# Side-chain changes in a minibinder against a DNA primase/polymerase domain

A tryptophan on one of the target's helices lies at the middle of this binding site, with a proline a turn away and a mixture of aliphatic and polar side chains around it. The target is a DNA primase/polymerase bifunctional N-terminal domain-containing protein from Oscillatoriophycideae, and the binder is a helical miniprotein of 69 residues.

Target sequence: MYSKRFSLDQKQTDSLKKYGFCVATVAGIKSIRFNNFIMLDWDTPHRGEVYQNLKQLCHENPEELWAIYDTFGGVHAFRLNCTELPTSAHSIALAYKLDADIRYVELCISRNLWSARIAPKPDRNGDFICFKGFVGSGIALPKTQWLLQIHHNLLIKYGLTTPSKNSPISSLIRQIQLVA

Starting binder sequence: QSEVEIADKAEREFVEALKQYIALLEKKADDDPIIKRLKEELAKVDPDDFDAVFEVGEPILALVKKYMQ

Backbone model:
């Protein structure tokens, strides 16, 4: 990989500094990119295996909390209990442990930014990214809850999911209320 | 709606969520003076000041972790 292959314009740099995210467009497909909001990607029809691996991780590690989205191609999952850059050894080890798409992680490492698609792929009929729920008993950080809601609102804007009465944040609060 | 406007909306949604967290804490630990102080600080926060919102949000969520485990 040659140096400076990835670069941000000034608007993107300012947005990352102010908000912790920016918007990028690659080949006409919009994504949101973040410096401290971990996402992992699975391109598999076997979503049950992904859920089971996440459940096992969270059973072994009670501090973990993950938000799960079903996607047209598989699963997107966001880690809510901590922030970590894609270049950390922890992030890489976690991706291998969970059998996540390593090519996605390599791209995030080259940019040193996590990335989540927010617009439909043009080659898909009925593309979607739909919130499924949470796994784990940990507590989300303020920033990760806020970034999760931003991502969700953008999925609604670009038609990848439909509005519902329950946002991810309100679903999390209700889950805590039921346990308490 | 621009992406910036959506981010600002999400921040206001997060401030409302923090109020709901406070309400849960009040039900669980009704005379805790730390909860009362945080409720007062949250009521004073400028919702457009991201750093101030997160500064008050962090101790609120730490108490949620303490009381809701």
């Amino acid at each position: 990989m040659y140096s400076k292959r990835f670069s941000l314009d000034q608007k993107q740099t300012d947005s990352l500094k102010k908000y912790g995210f920016c918007v990028a467009t690659v080949a006409g497909i919009k994504s949101i990119r973040f410096n401290n909001f971990i996402m992992l990607d699975w391109d598999t029809p076997h979503r049950g295996e992904v859920y089971q691996n996440l459940k096992q991780l969270c059973h072994e590690n009670p501090e973990e909390l993950w938000a799960i989205y079903d996607t047209f191609g598989g699963v997107h999952a966001f880690r809510l209990n901590c922030t970590e850059l894609p270049t950390s050894a922890h992030s890489i080890a976690l991706a291998y442990k969970l059998d996540a798409d390593i090519r996605y992680v390599e791209l995030c490492i080259s940019r040193n930014l996590w990335s989540a698609r927010i617009a439909p792929k043009p080659d898909r009929n009925g593309d979607f990214i739909c919130f499924k729920g949470f796994v784990g008993s940990g507590i989300a950080l303020p920033k990760t809850q806020w970034l999760l809601q931003i991502h969700h609102n953008l999925l609604i804007k670009y038609g990848l999911t439909t509005p519902s009465k329950n946002s991810p944040i309100s679903s999390l609060i209700r889950q805590i209320q039921l346990v308490a | 709606q621009s992406e910036v406007e959506i981010a600002d909306k999400a921040e206001r949604e997060f401030v409302e969520a923090l109020k709901q967290y406070i309400a849960l804490l009040e039900k669980k630990a009704d005379d805790d003076p730390i909860i009362k102080r945080l409720k007062e600080e949250l009521a004073k926060v400028d919702p457009d000041d991201f750093d101030a919102v997160f500064e008050v949000g962090e101790p609120i969520l730490a108490l949620v972790k303490k009381y809701m485990q």

All structures here are computational predictions, and all outcomes are calculated from their interfaces rather than measured. Each mutant is made from and compared with the reference, meaning the best design so far, which is initially the starting binder. That binder meets the target mainly through its helices 1 and 3.

## Helix 1 along the tryptophan-bearing helix

The first mutant changes binder Phe14 to Thr, removing a ring in helix 1 that rests against target Pro142, Gln145 and Trp146. The change is predicted to be harmless, with no advantage, so Phe14 stays. Threonine only grazes target Trp146 and Ile169, while binder Ala7 gains contact and a backbone hydrogen bond with Trp146, which may compensate.

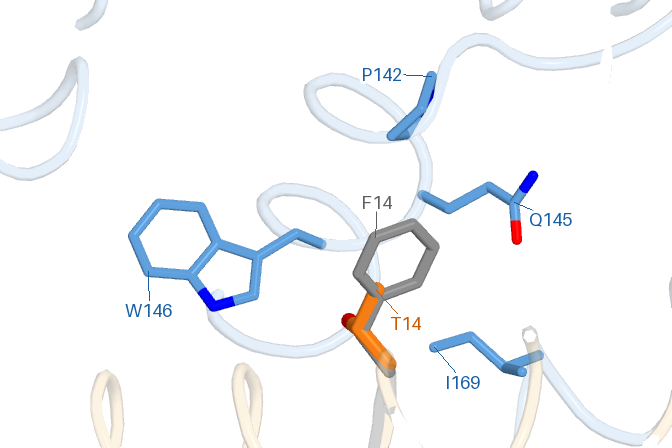
Binder Phe14 to Thr, with the old side chain in gray, the new one in orange, and target Pro142, Gln145, Trp146 and Ile169 in blue. The close-ups each come from a single predicted structure, whose polar contacts are dashed; only those that persist from model to model count as bonds in the text.

Binder Glu3 to Asp shortens an acid that lies against target Val23 and Leu154, forms a salt bridge with Lys30 and hydrogen-bonds to Tyr158. The calculation favors neither version, and Glu3 is retained. Aspartate keeps the other contacts but pairs with target Lys157 in place of Lys30, suggesting that either lysine can serve as the charge partner.

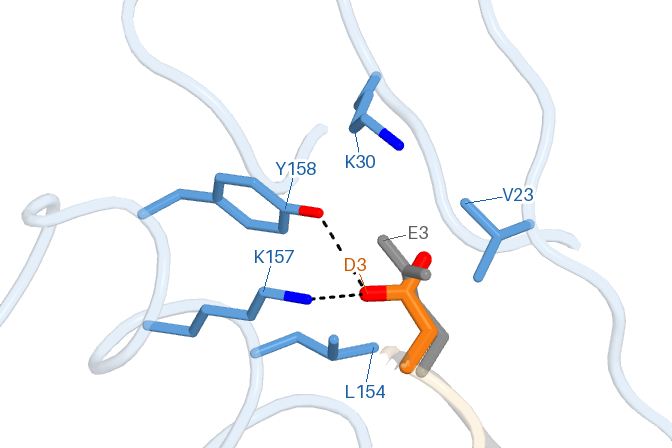
Binder Glu3 to Asp, among target Val23, Lys30, Leu154, Lys157 and Tyr158.

Changing binder Phe14 to Tyr adds a hydroxyl to the ring that meets target Pro142, Gln145 and Trp146. This mutant underperforms in silico and is set aside. It cannot be placed reliably on the target, so its contacts are unknown. Since the small, polar threonine is tolerated, the difficulty may be a lack of room or of a hydrogen-bond partner at the ring's tip.

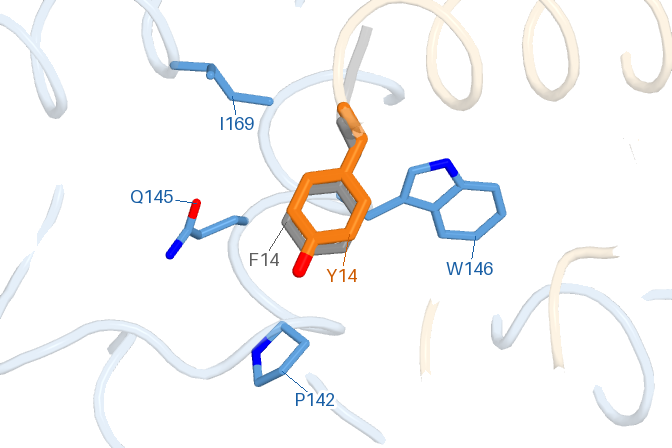
Binder Phe14 to Tyr, with target Pro142, Gln145, Trp146 and Ile169.

## Helix 3 and the surface around target Pro142

In helix 3, binder Leu61 to Met replaces a branched side chain that touches target Leu141 and Pro142. The result is a large predicted gain, and the mutant becomes the reference. Methionine retains only the Pro142 contact, so the contacts do not explain the gain. Its flexible, unbranched chain may simply settle against the proline with less strain.

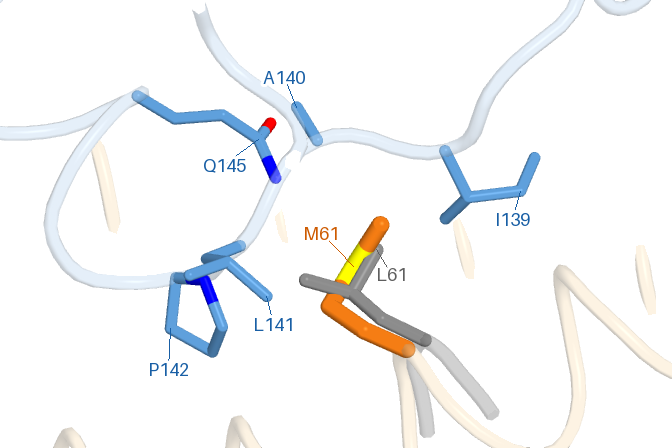
Binder Leu61 to Met, beside target Ile139, Leu141, Pro142 and Gln145.

The next mutant combines binder Asp8 to Phe, Phe54 to Leu and Met68 to Phe. Asp8, in helix 1, has no lasting target partner; in helix 3, Phe54 covers target Pro142, Lys143 and Trp146, and Met68 meets target Ile176. The combination is favored by the calculation, and all three changes are carried forward. Binder Phe8 still lacks a steady partner, Leu54 lets go of target Trp146, and Phe68 adds target Ala180. Binder Phe14 also reaches target Ile169. Broader nonpolar coverage may help, but no single change can be credited.

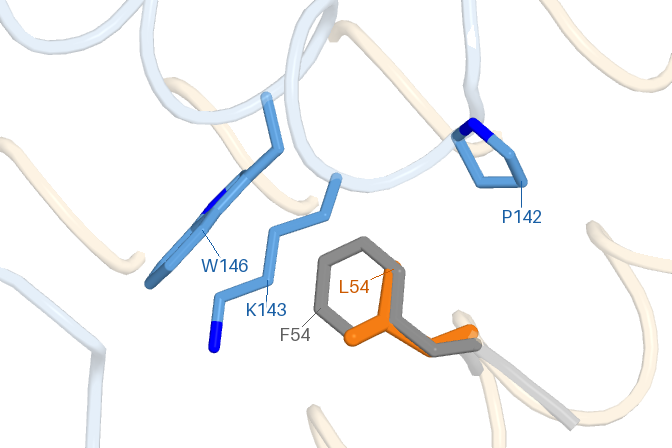
Binder Phe54 to Leu, against target Pro142, Lys143 and Trp146.

## The binder's amino terminus and the face of helix 1

Binder Ser2 to Tyr places a ring at a loop position that makes no sustained contact with the target. The change is predicted to be harmful, and serine remains. The tyrosine leans on target Lys157, while binder Gln1 loses its backbone hydrogen bond to that lysine, apparently a poor exchange.

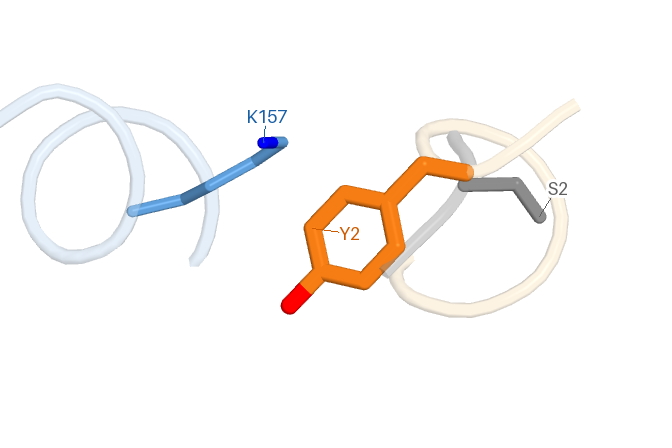
Binder Ser2 to Tyr, next to target Lys157.

Binder Ala7 to Leu, Tyr21 to Thr and Glu58 to Val are made together. Ala7 sits against target Phe21 and Ile150, with a backbone hydrogen bond to Trp146. Binder Tyr21, further along helix 1, contacts target Gln145 and Ile173 and hydrogen-bonds to the former, while binder Glu58 in helix 3 touches target Pro142. A large predicted loss follows, and none is kept. Leu7 meets target Tyr19, Phe21 and Trp146 without the hydrogen bond, Thr21 only brushes target Ile173, and Val58 scarcely reaches target Pro142. Crowding at position 7 or removal of the tyrosine could outweigh the contacts gained elsewhere, though the effects cannot be separated.

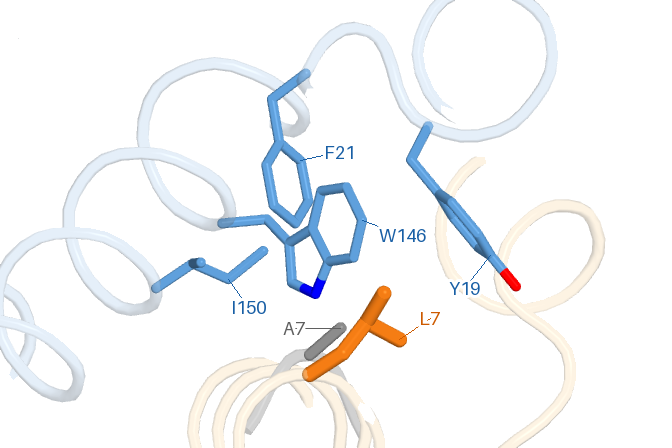
Binder Ala7 to Leu, among target Tyr19, Phe21, Trp146 and Ile150.

Within helix 1, another mutant joins binder Glu3 to Ser, Ala10 to Leu and Ala17 to Gly. Glu3 engages target Val23, Lys30, Leu154 and Tyr158; Ala10 lies on target Gln149 and Ile150; and Ala17 lightly touches target Ile169 and Ile173. The set is strongly disfavored by the calculation and is dropped. Serine loses the salt bridge and hydrogen bond, leucine spreads onto target Trp146 and Asn153, and glycine's contacts stay marginal. Binder Ile6 parts from target Asn153, and binder Glu13 from target Gln149. Lost charge pairing, displaced neighbors and glycine's tendency to loosen helices are all plausible contributors.

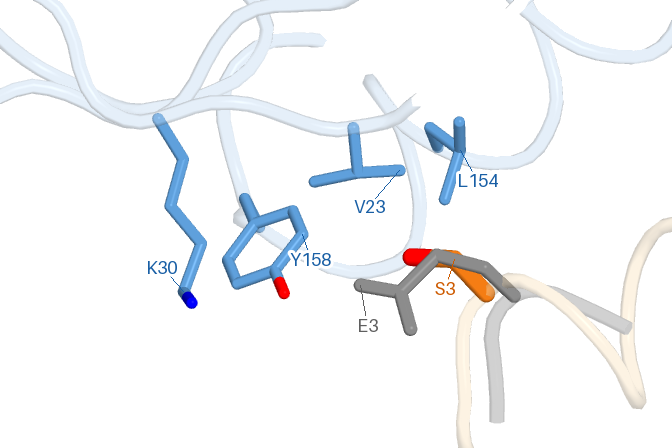
Binder Glu3 to Ser, with target Val23, Lys30, Leu154 and Tyr158.

## From the target's carboxyl terminus to the middle of the site

Late in helix 3, binder Phe68 to His substitutes a polar ring for one resting on target Ile176 and Ala180. There is neither a predicted gain nor a loss, so Phe68 stays. Histidine moves against target Ile139 and hydrogen-bonds to the backbone of Ser137 and Gln177. Among other shifts, binder Asp49 and Asp51 pair with target Lys11 and Lys18, respectively, and binder Phe14 leaves target Ile169. This edge of the site seems to accept either polar or nonpolar contacts.

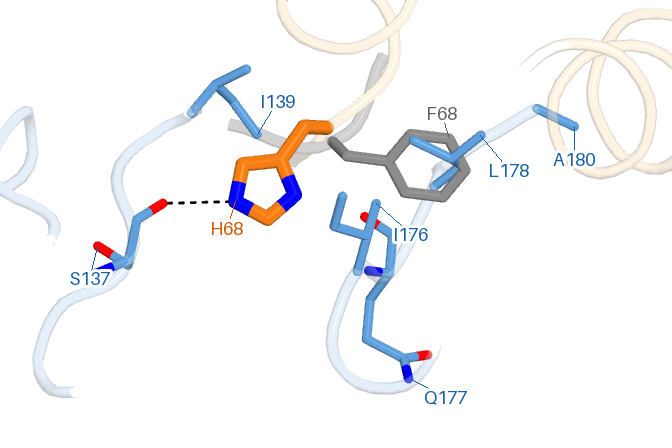
Binder Phe68 to His, near target Ser137, Ile139, Ile176, Gln177 and Ala180.

Binder Glu11 to Phe, Glu13 to Val and Met61 to Trp span both contacting helices. Glu11 touches target Trp146, Glu13 hydrogen-bonds to target Gln149 and Asn153, and Met61 rests on target Pro142. The mutant underperforms in silico by a wide margin and is not adopted. Its placement is too uncertain to assign contacts. The bulky rings may not fit, and valine's side chain cannot hydrogen-bond, but the cause is unresolved.

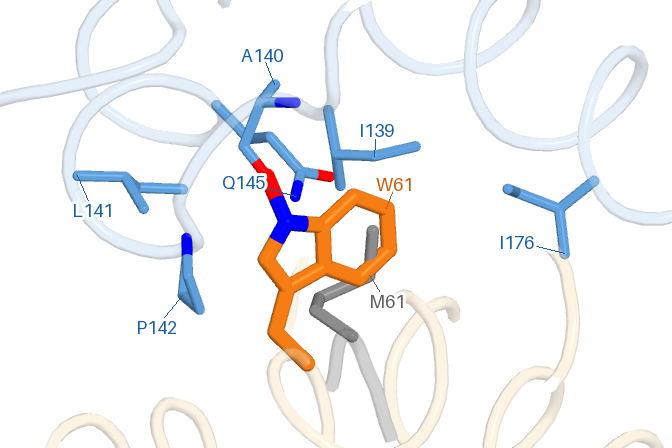
Binder Met61 to Trp, with target Ile139, Leu141, Pro142, Gln145 and Ile176.

## Helix 3 between target Tyr19 and Trp146

Binder Phe50 to Met exchanges a ring lying on target Lys143 and Trp146 for a flexible chain. The mutant performs about as well as the reference in silico and does not replace it. Methionine keeps target Trp146 and trades Lys143 for Tyr19, probably covering a comparable nonpolar surface.

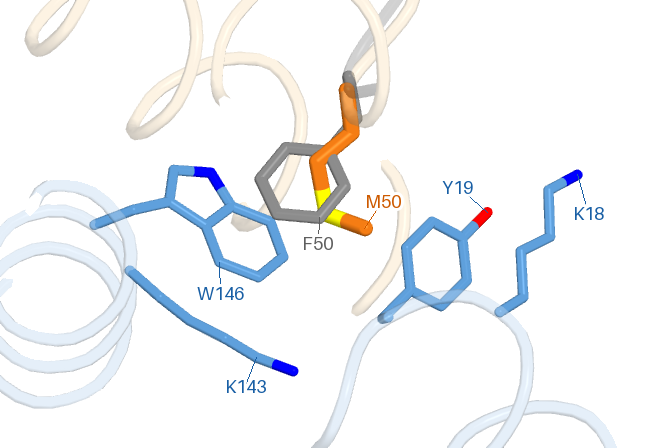
Binder Phe50 to Met, among target Lys18, Tyr19, Lys143 and Trp146.

Binder Phe50 to Trp enlarges the same ring beside target Lys143 and Trp146. This change is predicted to be harmless, without benefit, leaving the reference as it is. Tryptophan holds both partners and adds target Tyr19, but binder Leu54 loses target Lys143, so the added bulk may come at a neighbor's expense.

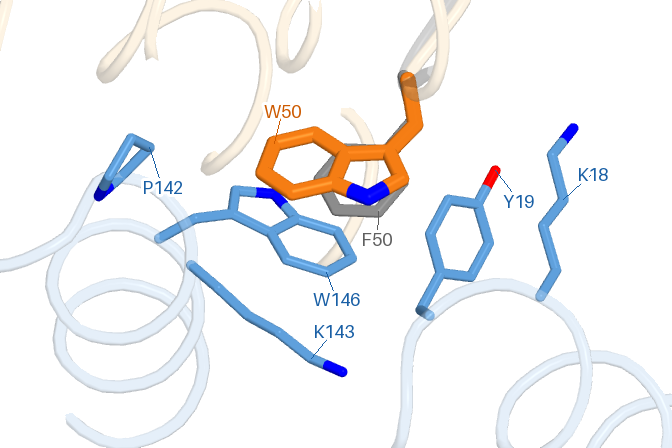
Binder Phe50 to Trp, with target Lys18, Tyr19, Pro142, Lys143 and Trp146.

With binder Phe50 to Ile, a β-branched side chain takes the place of the ring on target Lys143 and Trp146. The mutant outperforms the reference in silico and succeeds it. Isoleucine itself contacts only Trp146, but adjacent binder Asp51 gains a salt bridge to target Lys18 and a hydrogen bond to Tyr19. Binder Ala7 shifts from target Phe21 to Leu16. As methionine and tryptophan bring no gain, a compact shape that lets neighbors approach is a reasonable explanation.

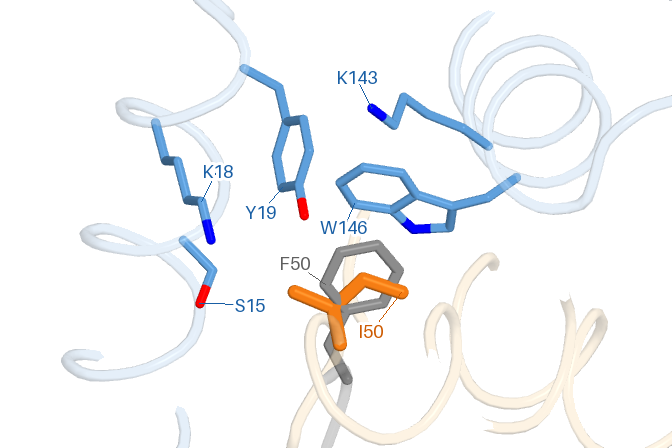
Binder Phe50 to Ile, near target Ser15, Lys18, Tyr19, Lys143 and Trp146.

## Helix 1 opposite target Gln145 and Trp146

Binder Tyr21 to Val removes a ring that spans target Gln145, Ile173 and Ile176, along with its hydrogen bond to Gln145. The change is predicted to be very harmful, and tyrosine is retained. Valine hardly reaches the two isoleucines, and binder Glu13 separates from target Gln149; new contacts by binder Phe8, Met61 and Val64 do not compensate. The position appears to need tyrosine's reach and polar tip, consistent with the earlier mutant containing Thr21.

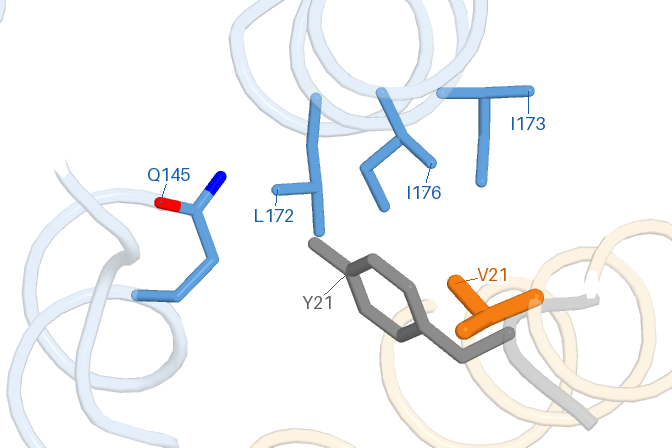
Binder Tyr21 to Val, facing target Gln145, Leu172, Ile173 and Ile176.

Binder Glu11 to Asp shortens an acid that now only skims target Gln12 and Trp146. The calculation disfavors the change, which is discarded. Aspartate hydrogen-bonds to target Trp146, and binder Phe14 gains contact with that ring. However, binder Ile6 loses target Lys157, and binder Ala7 loses target Leu16 and Ile150. Forming the new bond may draw helix 1 away from its other partners.

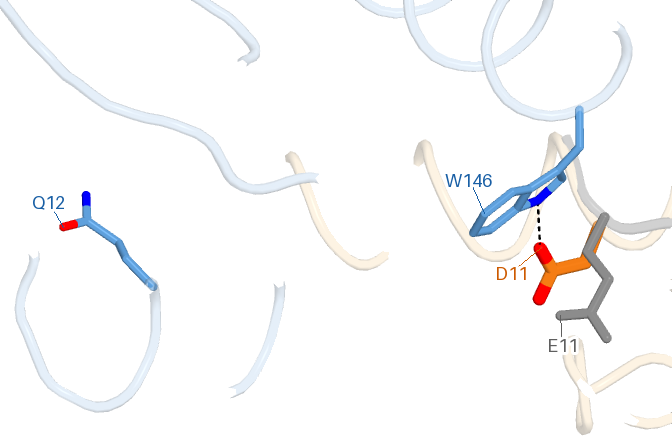
Binder Glu11 to Asp, beside target Gln12 and Trp146.

Binder Glu11 to Leu removes the charge from that same loose contact with target Gln12 and Trp146. It is predicted to be helpful and enters the reference. Leucine lies against Trp146, binder Ala7 gains a backbone hydrogen bond to the same residue, and binder Val4 and Phe8 meet target Leu16. The indole apparently suits an aliphatic neighbor better than either acid. Phenylalanine here, seen only alongside other changes, cannot be judged separately.

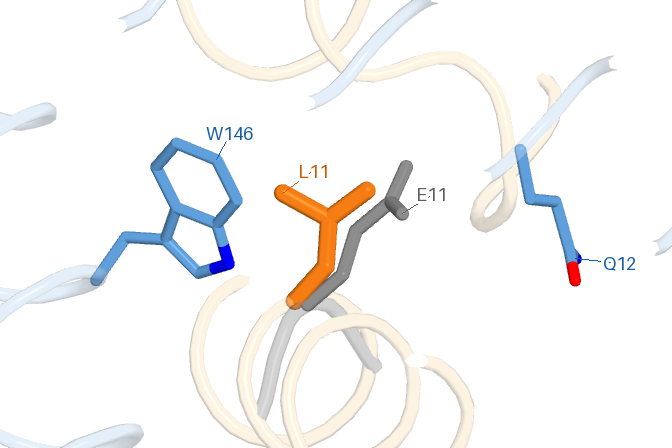
Binder Glu11 to Leu, beside target Gln12 and Trp146.

## The rim near the target's amino terminus

Early in helix 1, binder Glu5 to Leu replaces an acid in glancing contact with target Arg5. The calculation is indifferent, and Glu5 stays. Leucine finds no stable partner, suggesting that this position contributes little to the interface.

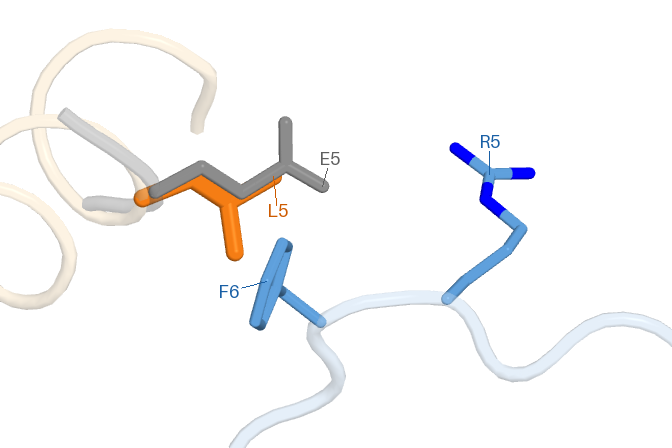
Binder Glu5 to Leu, near target Arg5 and Phe6.

Binder Asp48 to Thr alters a loop residue before helix 3 that has no persistent target contact. The change is predicted to be neutral and is not carried forward. Threonine just reaches target Gln12, and binder Leu54 loses target Trp146; these shifts seem either minor or mutually offsetting.

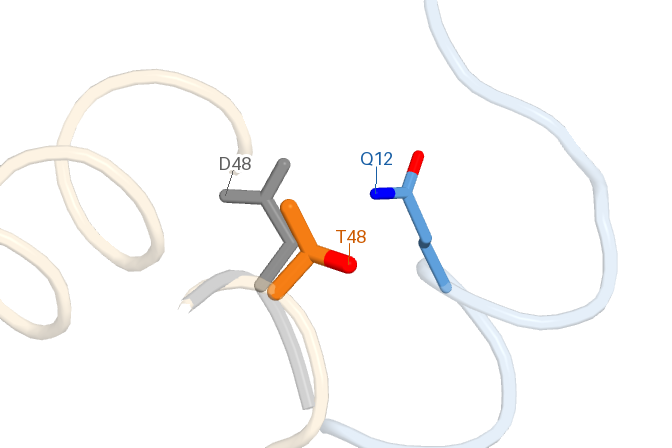
Binder Asp48 to Thr, near target Gln12.

## The interface as a whole

The best design carries binder Asp8 to Phe, Glu11 to Leu, Phe50 to Ile, Phe54 to Leu, Leu61 to Met and Met68 to Phe. It far outperforms the starting binder in silico, and its interface is predicted with confidence.

Final binder sequence: QSEVEIAFKALREFVEALKQYIALLEKKADDDPIIKRLKEELAKVDPDDIDAVLEVGEPIMALVKKYFQ

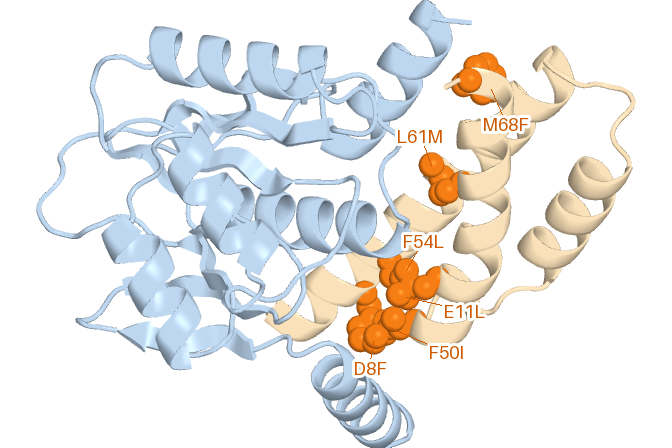
The final complex, with the target in pale blue, the binder in pale orange, and side chains that differ from the start as orange spheres.

The predictions favor a binder that surrounds target Trp146 and Pro142 with medium-sized nonpolar side chains: leucine at binder position 11, isoleucine at 50 and especially methionine at 61. Binder Leu54 joins this cluster, while Phe8 covers target Gln12 and Leu16 and Phe68 covers target Ile176 and Ala180, although these three are supported only as a group. Tyrosine is favored at binder position 21, where it links target Gln145 to Ile173 and Ile176.

Polar contacts border this core in the model, from binder Glu3 to target Lys30 and Tyr158, binder Glu13 to target Asn153, and binder Asp51 to target Lys18 and Tyr19. The binder tolerates aspartate at position 3, threonine at 14 and histidine at 68. Alanine appears the safer choice at 7 and 10, though that evidence comes from combined changes. The predictions argue against tyrosine at binder positions 2 and 14, aspartate at 11 and, most strongly among single changes, a short side chain in place of Tyr21.